Mutations in a minibinder against the damage-inducible protein DinB

Target, DinB from Chitinophagaceae (possibly one domain): MIAICSLLFLLIQHSDAQFNNDSLKAQLVKDWERAKVYTAEYLAAMPADKYTVKPVDGIRSFSEQMLHLAQGTIGLSANGTGKTRIYPGYNMERSATAQTKDSVSYYVNAAYDFAIAGIKEMDVSKLSEIVKRGNLNESRLSWILKAHEHQTHHRGQCTIYIRFQGVTPPAEKLF

Starting binder, 70 residues: MYDLDDEEDFEALMARAEELYEKGKTDPEAKEKFLKLVEDHLAKEPPKGSEERADEFYIYIILADEERGY

The predicted pose of the binder on its target:
């Protein structure tokens, strides 16, 4: 009957118009795993004894930049994935004991692992769900993309820190 | 100084942070007040039982860092 065919047509059109959430999740994981490896290259390239050097008074050191990157990765990705934050309430960027290459590397890698685990574990049917923080009303997908943009921003700033030490920073890792 | 253990204080902190952040987009004085509000709450470990509220406030820590141009 015409009504049954119209319903099937709408279901087909709805299915064709819907984004494949499993493919999107897989792409997010791939991009976040690449970002982890890329940031690890920065951590390795920066001389360990220069982690706390500030190139200009009043801005972050390399260690503070990377710890801020870690905190943002945890917080912003948690808004998207709903995973319970690791290190709740810990301001690692301001922690005197977190500033060494070994400590920074530990926290940065833990932050990426947290974001990746959260994406893998989340119910992808919720990617369009709105999560409100303050005056920001963003989908779960948007929060994950903002986390990715934020770590990209701060990693990019660290390129200049590495160059100030006379070191060629890691090659761009787009793929 | 807002007490994160007090629900009314937490709600007031969130409302104040939101207000100052929005005004600070065009008003340098409001921007400085926003940055100070965040700084005043940044250095403290949250009281036990207020970790969720501290984590909710955390978005303003990120936004304050973006306003500083780091």
């Amino acid at each position: 009957m015409i009504a049954i065919c119209s319903l099937l047509f709408l279901l087909i059109q709805h299915s064709d118009a819907q984004f494949n959430n499993d493919s999107l999740k897989a792409q997010l994981v791939k991009d976040w795993e690449r970002a982890k490896v890329y940031t690890a290259e920065y951590l390795a390239a920066m001389p360990a004894d220069k982690y706390t050097v500030k190139p200009v008074d009043g801005i972050r050191s390399f260690s503070e930049q990377m710890l801020h990157l870690a905190q943002g990765t945890i917080g912003l990705s948690a808004n998207g994935t709903g995973k319970t934050r690791i290190y709740p309430g810990y301001n690692m960027e301001r922690s005197a004991t977190a500033q060494t290459k070994d400590s920074v590397s530990y926290y940065v890698n833990a932050a990426y692992d947290f974001a990746i685990a959260g994406i893998k574990e989340m119910d992808v049917s919720k990617l369009s769900e709105i999560v409100k923080r303050g005056n920001l009303n963003e989908s779960r997908l948007s929060w994950i993309l903002k986390a990715h943009e934020h770590q990209t921003h701060h990693r990019g700033q660290c390129t200049i820190y590495i160059r100030f030490q006379g070191v060629t920073p890691p090659a761009e890792k787009l793929f | 100084m807002y007490d994160l253990d007090d629900e009314e204080d937490f709600e007031a902190l969130m409302a104040r942070a939101e207000e100052l952040y929005e005004k600070g987009k065009t008003d340098p004085e409001a921007k400085e007040k926003f940055l100070k509000l965040v700084e005043d709450h940044l250095a403290k470990e949250p009281p036990k039982g207020s970790e969720e509220r501290a984590d909710e406030f955390y978005i303003y820590i990120i936004l304050a860092d973006e306003e500083r141009g780091y």

The target site combined helical residues, including His68, Gln71, Leu76, Arg94 and His153, with strand residue Leu136 and loops carrying Arg60, Arg85, Pro88, Gly89, Asn91 and Asn135. No binding was measured; all structures and outcomes came from prediction. Each trial mutated the best binder so far, the parent sequence, and was compared with it.

Trial 1 made p.Asp55Arg + p.Leu63Arg in helix 3. Asp55 had packed against target Arg85 and Pro88, while Leu63 grazed target Leu136. As for this pair, the binder ended up with worse predicted binding. No reliable pose emerged. Repulsion from Arg85 was plausible, but neither mutation was isolated.

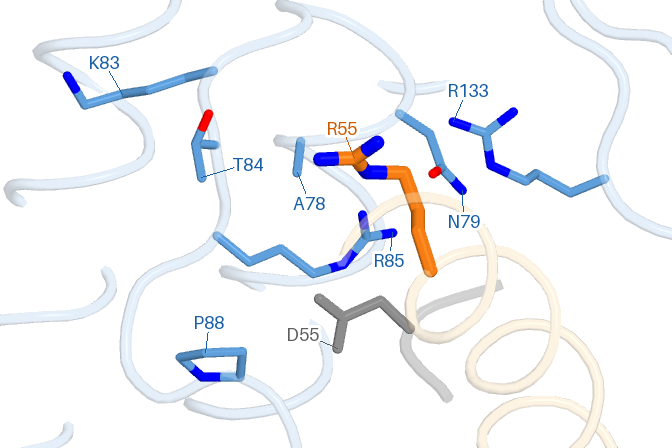
p.Asp55Arg, overlaid on the parent pose near target Arg85 and Pro88, with the old side chain gray, the new one orange and target residues blue. Here and below, any dashes link polar atoms that lie close in one sampled model; the text counts only contacts that most of the models share.

Trial 2 made p.Asp55Pro alone, at the same contact with target Arg85 and Pro88. The mutation was predicted to disfavor complex formation. The model could not place the binder confidently. Proline removed the negative charge and may also have distorted helix 3.

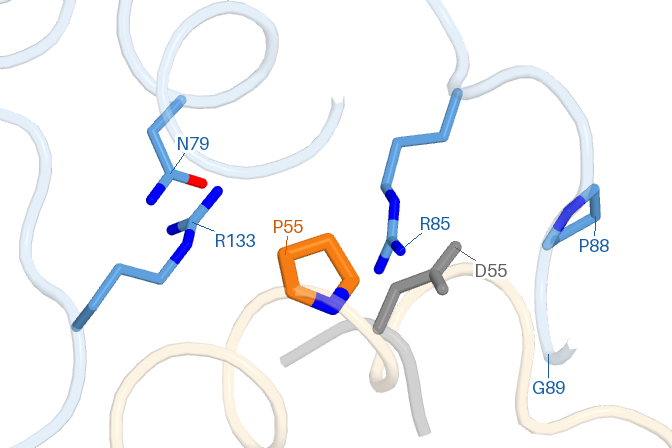
p.Asp55Pro near target Arg85, Pro88 and Gly89.

Trial 3 examined p.Glu39Lys in helix 2, where Glu39 had formed a salt bridge with target Arg94. Predicted binding was essentially unaffected. Lys39 found no lasting partner, suggesting that the bridge was dispensable.

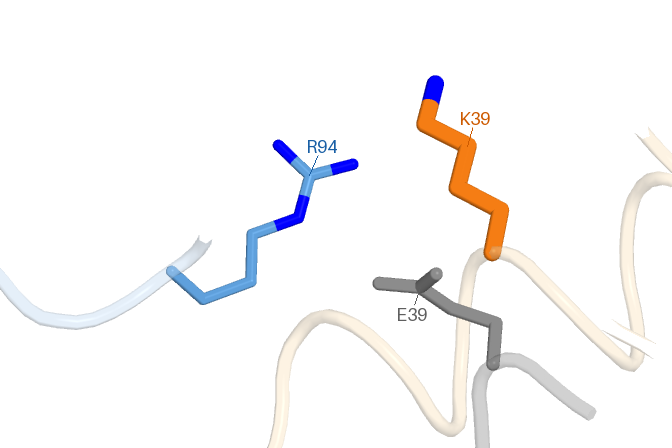
p.Glu39Lys near target Arg94.

Trial 4 made p.Tyr58Glu + p.Asp65Glu in helix 3. Tyr58 had rested on target Gln71; Asp65 had salt-bridged target Arg60 and both packed on and hydrogen-bonded to His68. When these went into the binder, predicted affinity held. Glu58 paired with target Arg85, while Glu65 bridged Arg60 and Arg94 but lost the His68 hydrogen bond and approached the like-charged Glu93. Gains and losses may have canceled.

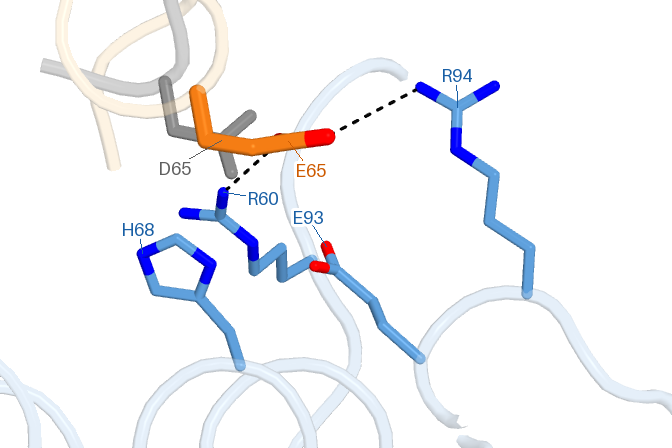
p.Asp65Glu among target Arg60, His68, Glu93 and Arg94.

Trial 5 made p.Glu56Tyr + p.Tyr70Glu. Glu56, in helix 3, had no stable contact. The terminal Tyr70 had packed on target Ile59 and Arg60 and hydrogen-bonded to Gly58 and His153. After these mutations, the binder was predicted to bind more loosely. Its pose became uncertain, perhaps through loss of the terminal ring, though Tyr56 could also have been responsible.

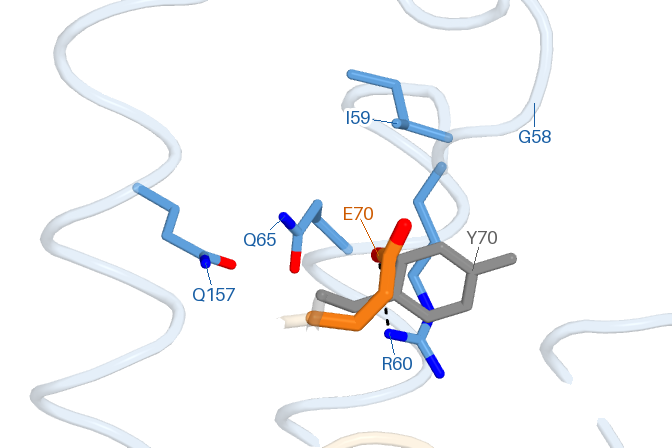
p.Tyr70Glu near target Gly58, Ile59 and Arg60.

Trial 6 made p.Met14Gln at a helix 1 position without steady target contact. As for this mutation, modelled binding ended up about as before. Gln14 also stayed unengaged, consistent with a peripheral position.

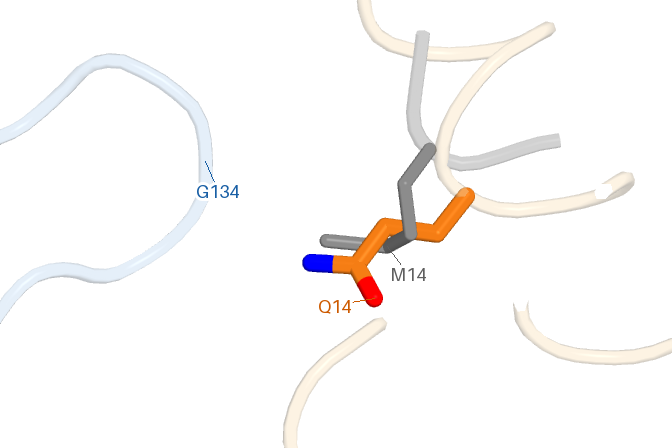
p.Met14Gln near target Gly134.

Trial 7 made p.Leu42Asp in the loop after helix 2, where leucine had only brushed target Asn91 and Arg94. The mutation was predicted to favor complex formation, and was carried forward. Asp42 hydrogen-bonded to Asn91 and took over the Arg94 salt bridge from binder Glu39. Backbone hydrogen bonds also joined the loop to both target residues. A carboxylate apparently suited this polar patch better than a hydrocarbon.

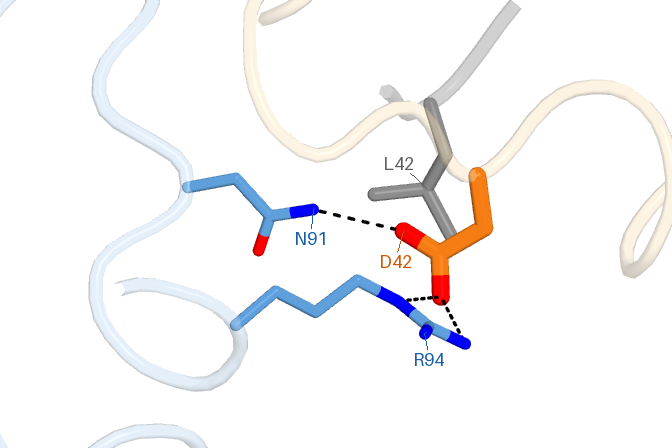
p.Leu42Asp beside target Asn91 and Arg94.

Trial 8 examined p.Asp55Leu + p.Leu63Val. In the new parent sequence, Asp55 packed on target Arg85 and Pro88 and hydrogen-bonded to Arg85 and Gly89; Leu63 still grazed target Leu136. Predicted binding was greatly diminished, with no dependable pose. Leucine could not supply aspartate's polar side-chain interactions, a possible cause, although Val63 may have contributed.

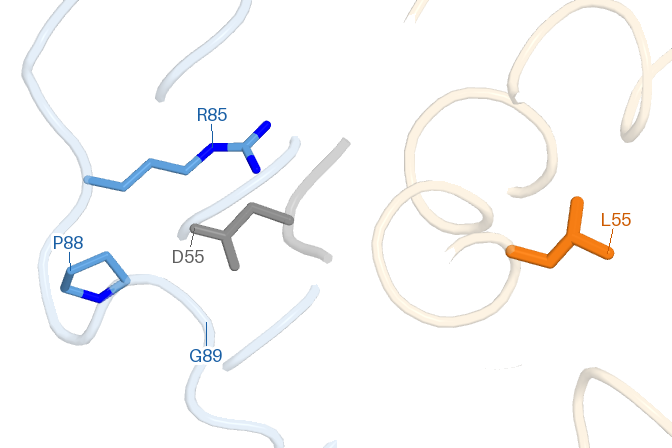
p.Asp55Leu, overlaid on the parent pose near target Arg85, Pro88 and Gly89.

Trial 9 made p.Ala43Gln, at a loop residue whose backbone hydrogen-bonded to target Asn91. When glutamine went in, predicted affinity rose, and the variant became the parent sequence. The backbone bond persisted, and binder Tyr58 gained a hydrogen bond to target Gln71. The new side chain made no evident contact, so any benefit was probably indirect.

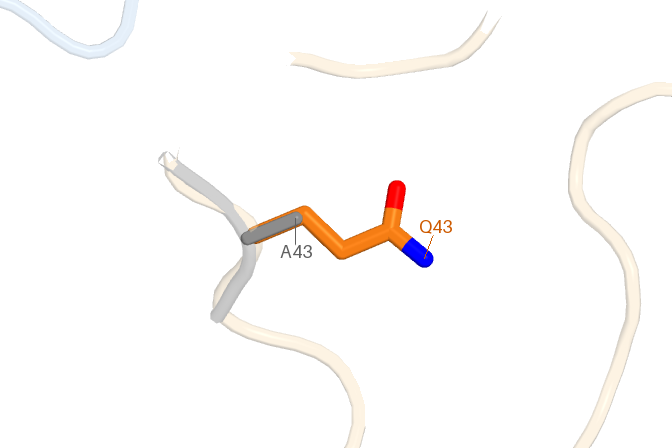
p.Ala43Gln, with no target residue close enough to draw.

Trial 10 made p.Lys44Ser + p.Asp55Ser. Lys44, in the loop, had packed on target Arg94; Asp55 had packed on target Arg85 and Pro88 and hydrogen-bonded to the Gly89 backbone. After these mutations, the binder was expected to bind far more loosely. Ser44 still touched Arg94 and added a backbone bond to target Asn91. Ser55 kept the Gly89 bond but lost the packing, and binder Tyr58 lost contacts with target His68 and Gln71. Either mutation could have contributed.

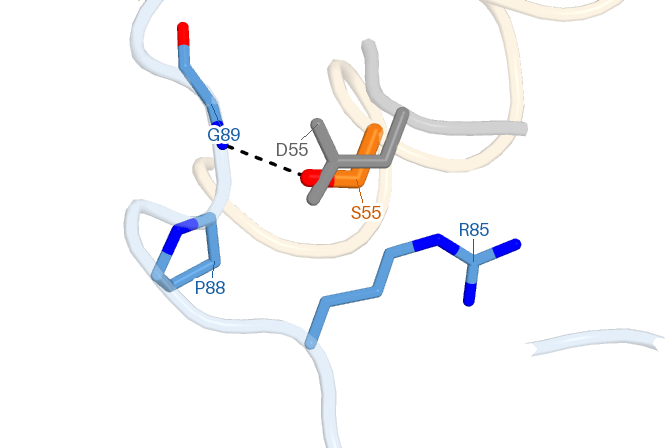
p.Asp55Ser near target Arg85, Pro88 and Gly89.

Trial 11 made p.Glu51Gly + p.Asp55Ser. Glu51, in helix 3, had lain against target Pro88 and Gly89, beside the Asp55 contacts. As for this pair, the binder ended up binding worse in the model. Both new residues hydrogen-bonded to the Gly89 backbone, but neither packed on the target. Hydrogen bonds alone seemed insufficient at this loop.

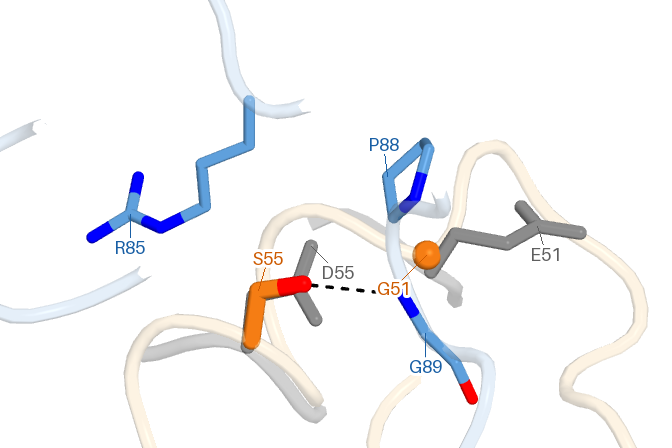
p.Glu51Gly + p.Asp55Ser near target Arg85, Pro88 and Gly89.

Trial 12 made p.Tyr58Met. Tyr58 now packed on and hydrogen-bonded to target His68 and Gln71. The mutation was predicted to disfavor complex formation strongly. Met58 kept only the packing on Gln71. A nonpolar chain may have fitted these polar neighbors poorly, whereas glutamate had been tolerated in trial 4.

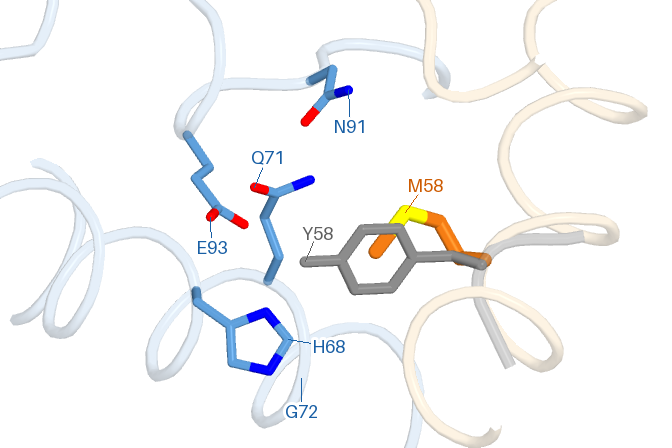
p.Tyr58Met near target His68, Gln71 and Glu93.

Trial 13 examined p.Asp42Val, replacing the residue that hydrogen-bonded to target Asn91 and salt-bridged Arg94. Predicted binding was diminished. Val42 merely leaned on Arg94. Like the original leucine, it lacked a carboxylate, supporting a preference for aspartate here.

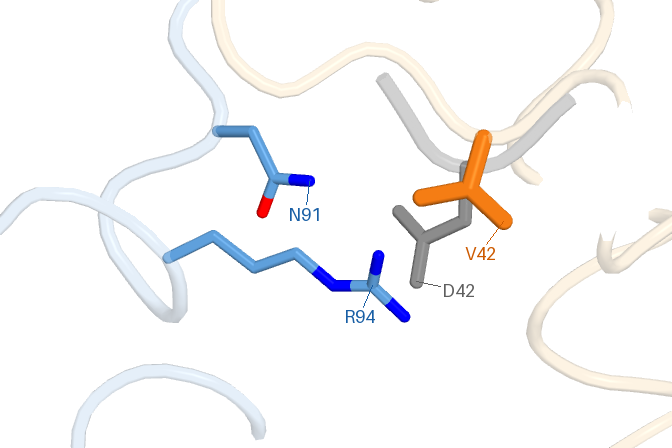
p.Asp42Val beside target Asn91 and Arg94.

Trial 14 made p.Tyr58Gly, removing the side chain that engaged target His68 and Gln71. When glycine went in, predicted affinity held. Gly58 had no persistent contact, while binder Glu18, Tyr21 and Glu22 rearranged their contacts around target Asn135. The tyrosine thus seemed dispensable, and lost contacts alone could not explain the methionine result.

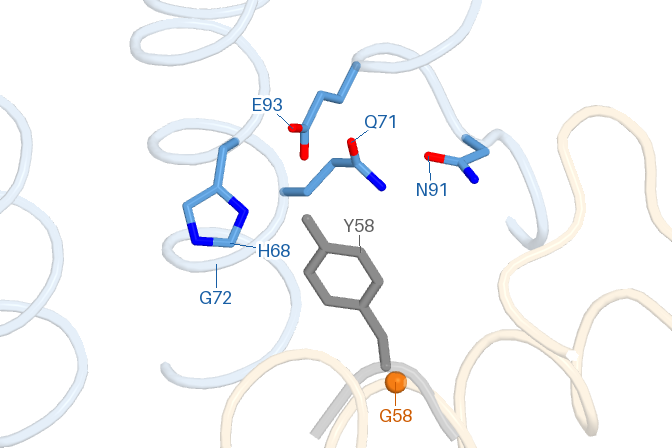
p.Tyr58Gly near target His68, Gln71 and Glu93.

Trial 15 made p.Lys44Leu at the loop contact with target Arg94. After this mutation, the binder was predicted to bind more loosely. Leu44 packed on target Arg94 and Ser95 and formed a backbone bond with Asn91, while binder Tyr58 lost contacts with target His68 and Gln71. Ser44 had accompanied similar shifts, so replacing lysine may have altered how the binder sat; the local contacts did not explain the decline.

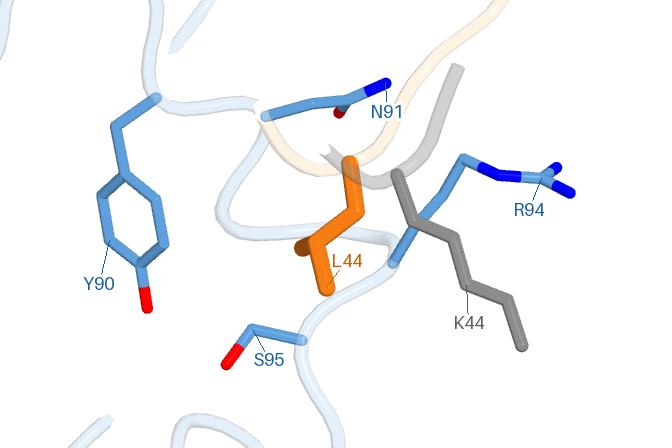
p.Lys44Leu near target Asn91, Arg94 and Ser95.

Trial 16 made p.Pro46Tyr + p.Tyr70Phe. Pro46, in the loop, had packed on target Gly89, and Tyr70 on target Ile59 and Arg60. As for this pair, the binder ended up with better predicted binding, and both mutations were kept. Tyr46 packed on target Asn91, while Phe70 gave up the earlier packing and hydrogen-bonded through its backbone to target His153. The ring against Asn91 may have helped, but neither mutation was tested alone.

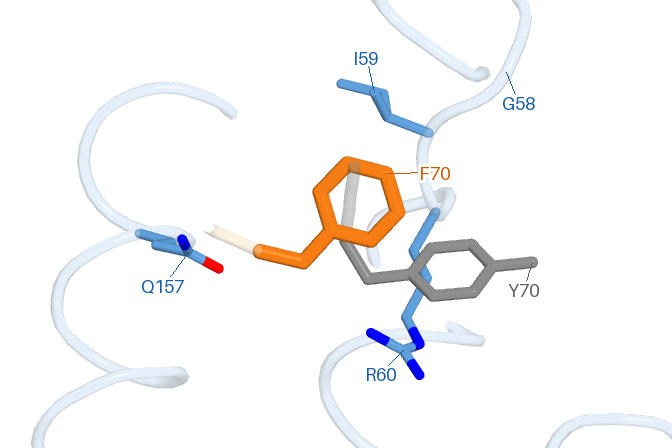
p.Tyr70Phe near target Gly58, Ile59, Arg60 and Gln157, with the parent binder overlaid on the new pose.

The best design carried p.Leu42Asp + p.Ala43Gln + p.Pro46Tyr + p.Tyr70Phe. It had a confidently modelled interface and far better predicted binding than the start.

Final binder: MYDLDDEEDFEALMARAEELYEKGKTDPEAKEKFLKLVEDHDQKEYPKGSEERADEFYIYIILADEERGF

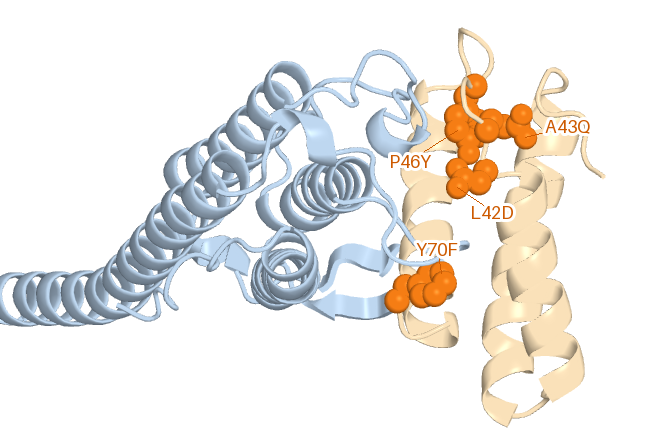
The final complex, with the target pale blue, the binder pale orange and side chains differing from the start as orange spheres.

The predictions favored a binder loop fitted to target Asn91 and Arg94, with aspartate at 42, glutamine at 43, lysine at 44 and possibly tyrosine at 46. In helix 3, they favored retaining Asp55, and perhaps Glu51, against the target's Arg85 to Gly89 loop. Every variant replacing Asp55 fared worse, though only proline was tested alone.

An acid at binder position 65 faced target Arg60, and an aromatic residue at 70 remained a tentative preference. Binder Ile59 and Ile62 supplied hydrophobic contacts to target Leu136 and Leu76, and binder Glu18 engaged target Asn135, but these three were never varied. Positions 14 and 39 tolerated the changes tried, and 58 tolerated glycine. The predictions argued against aliphatic residues at 42, leucine at 44, proline at 55 and methionine at 58.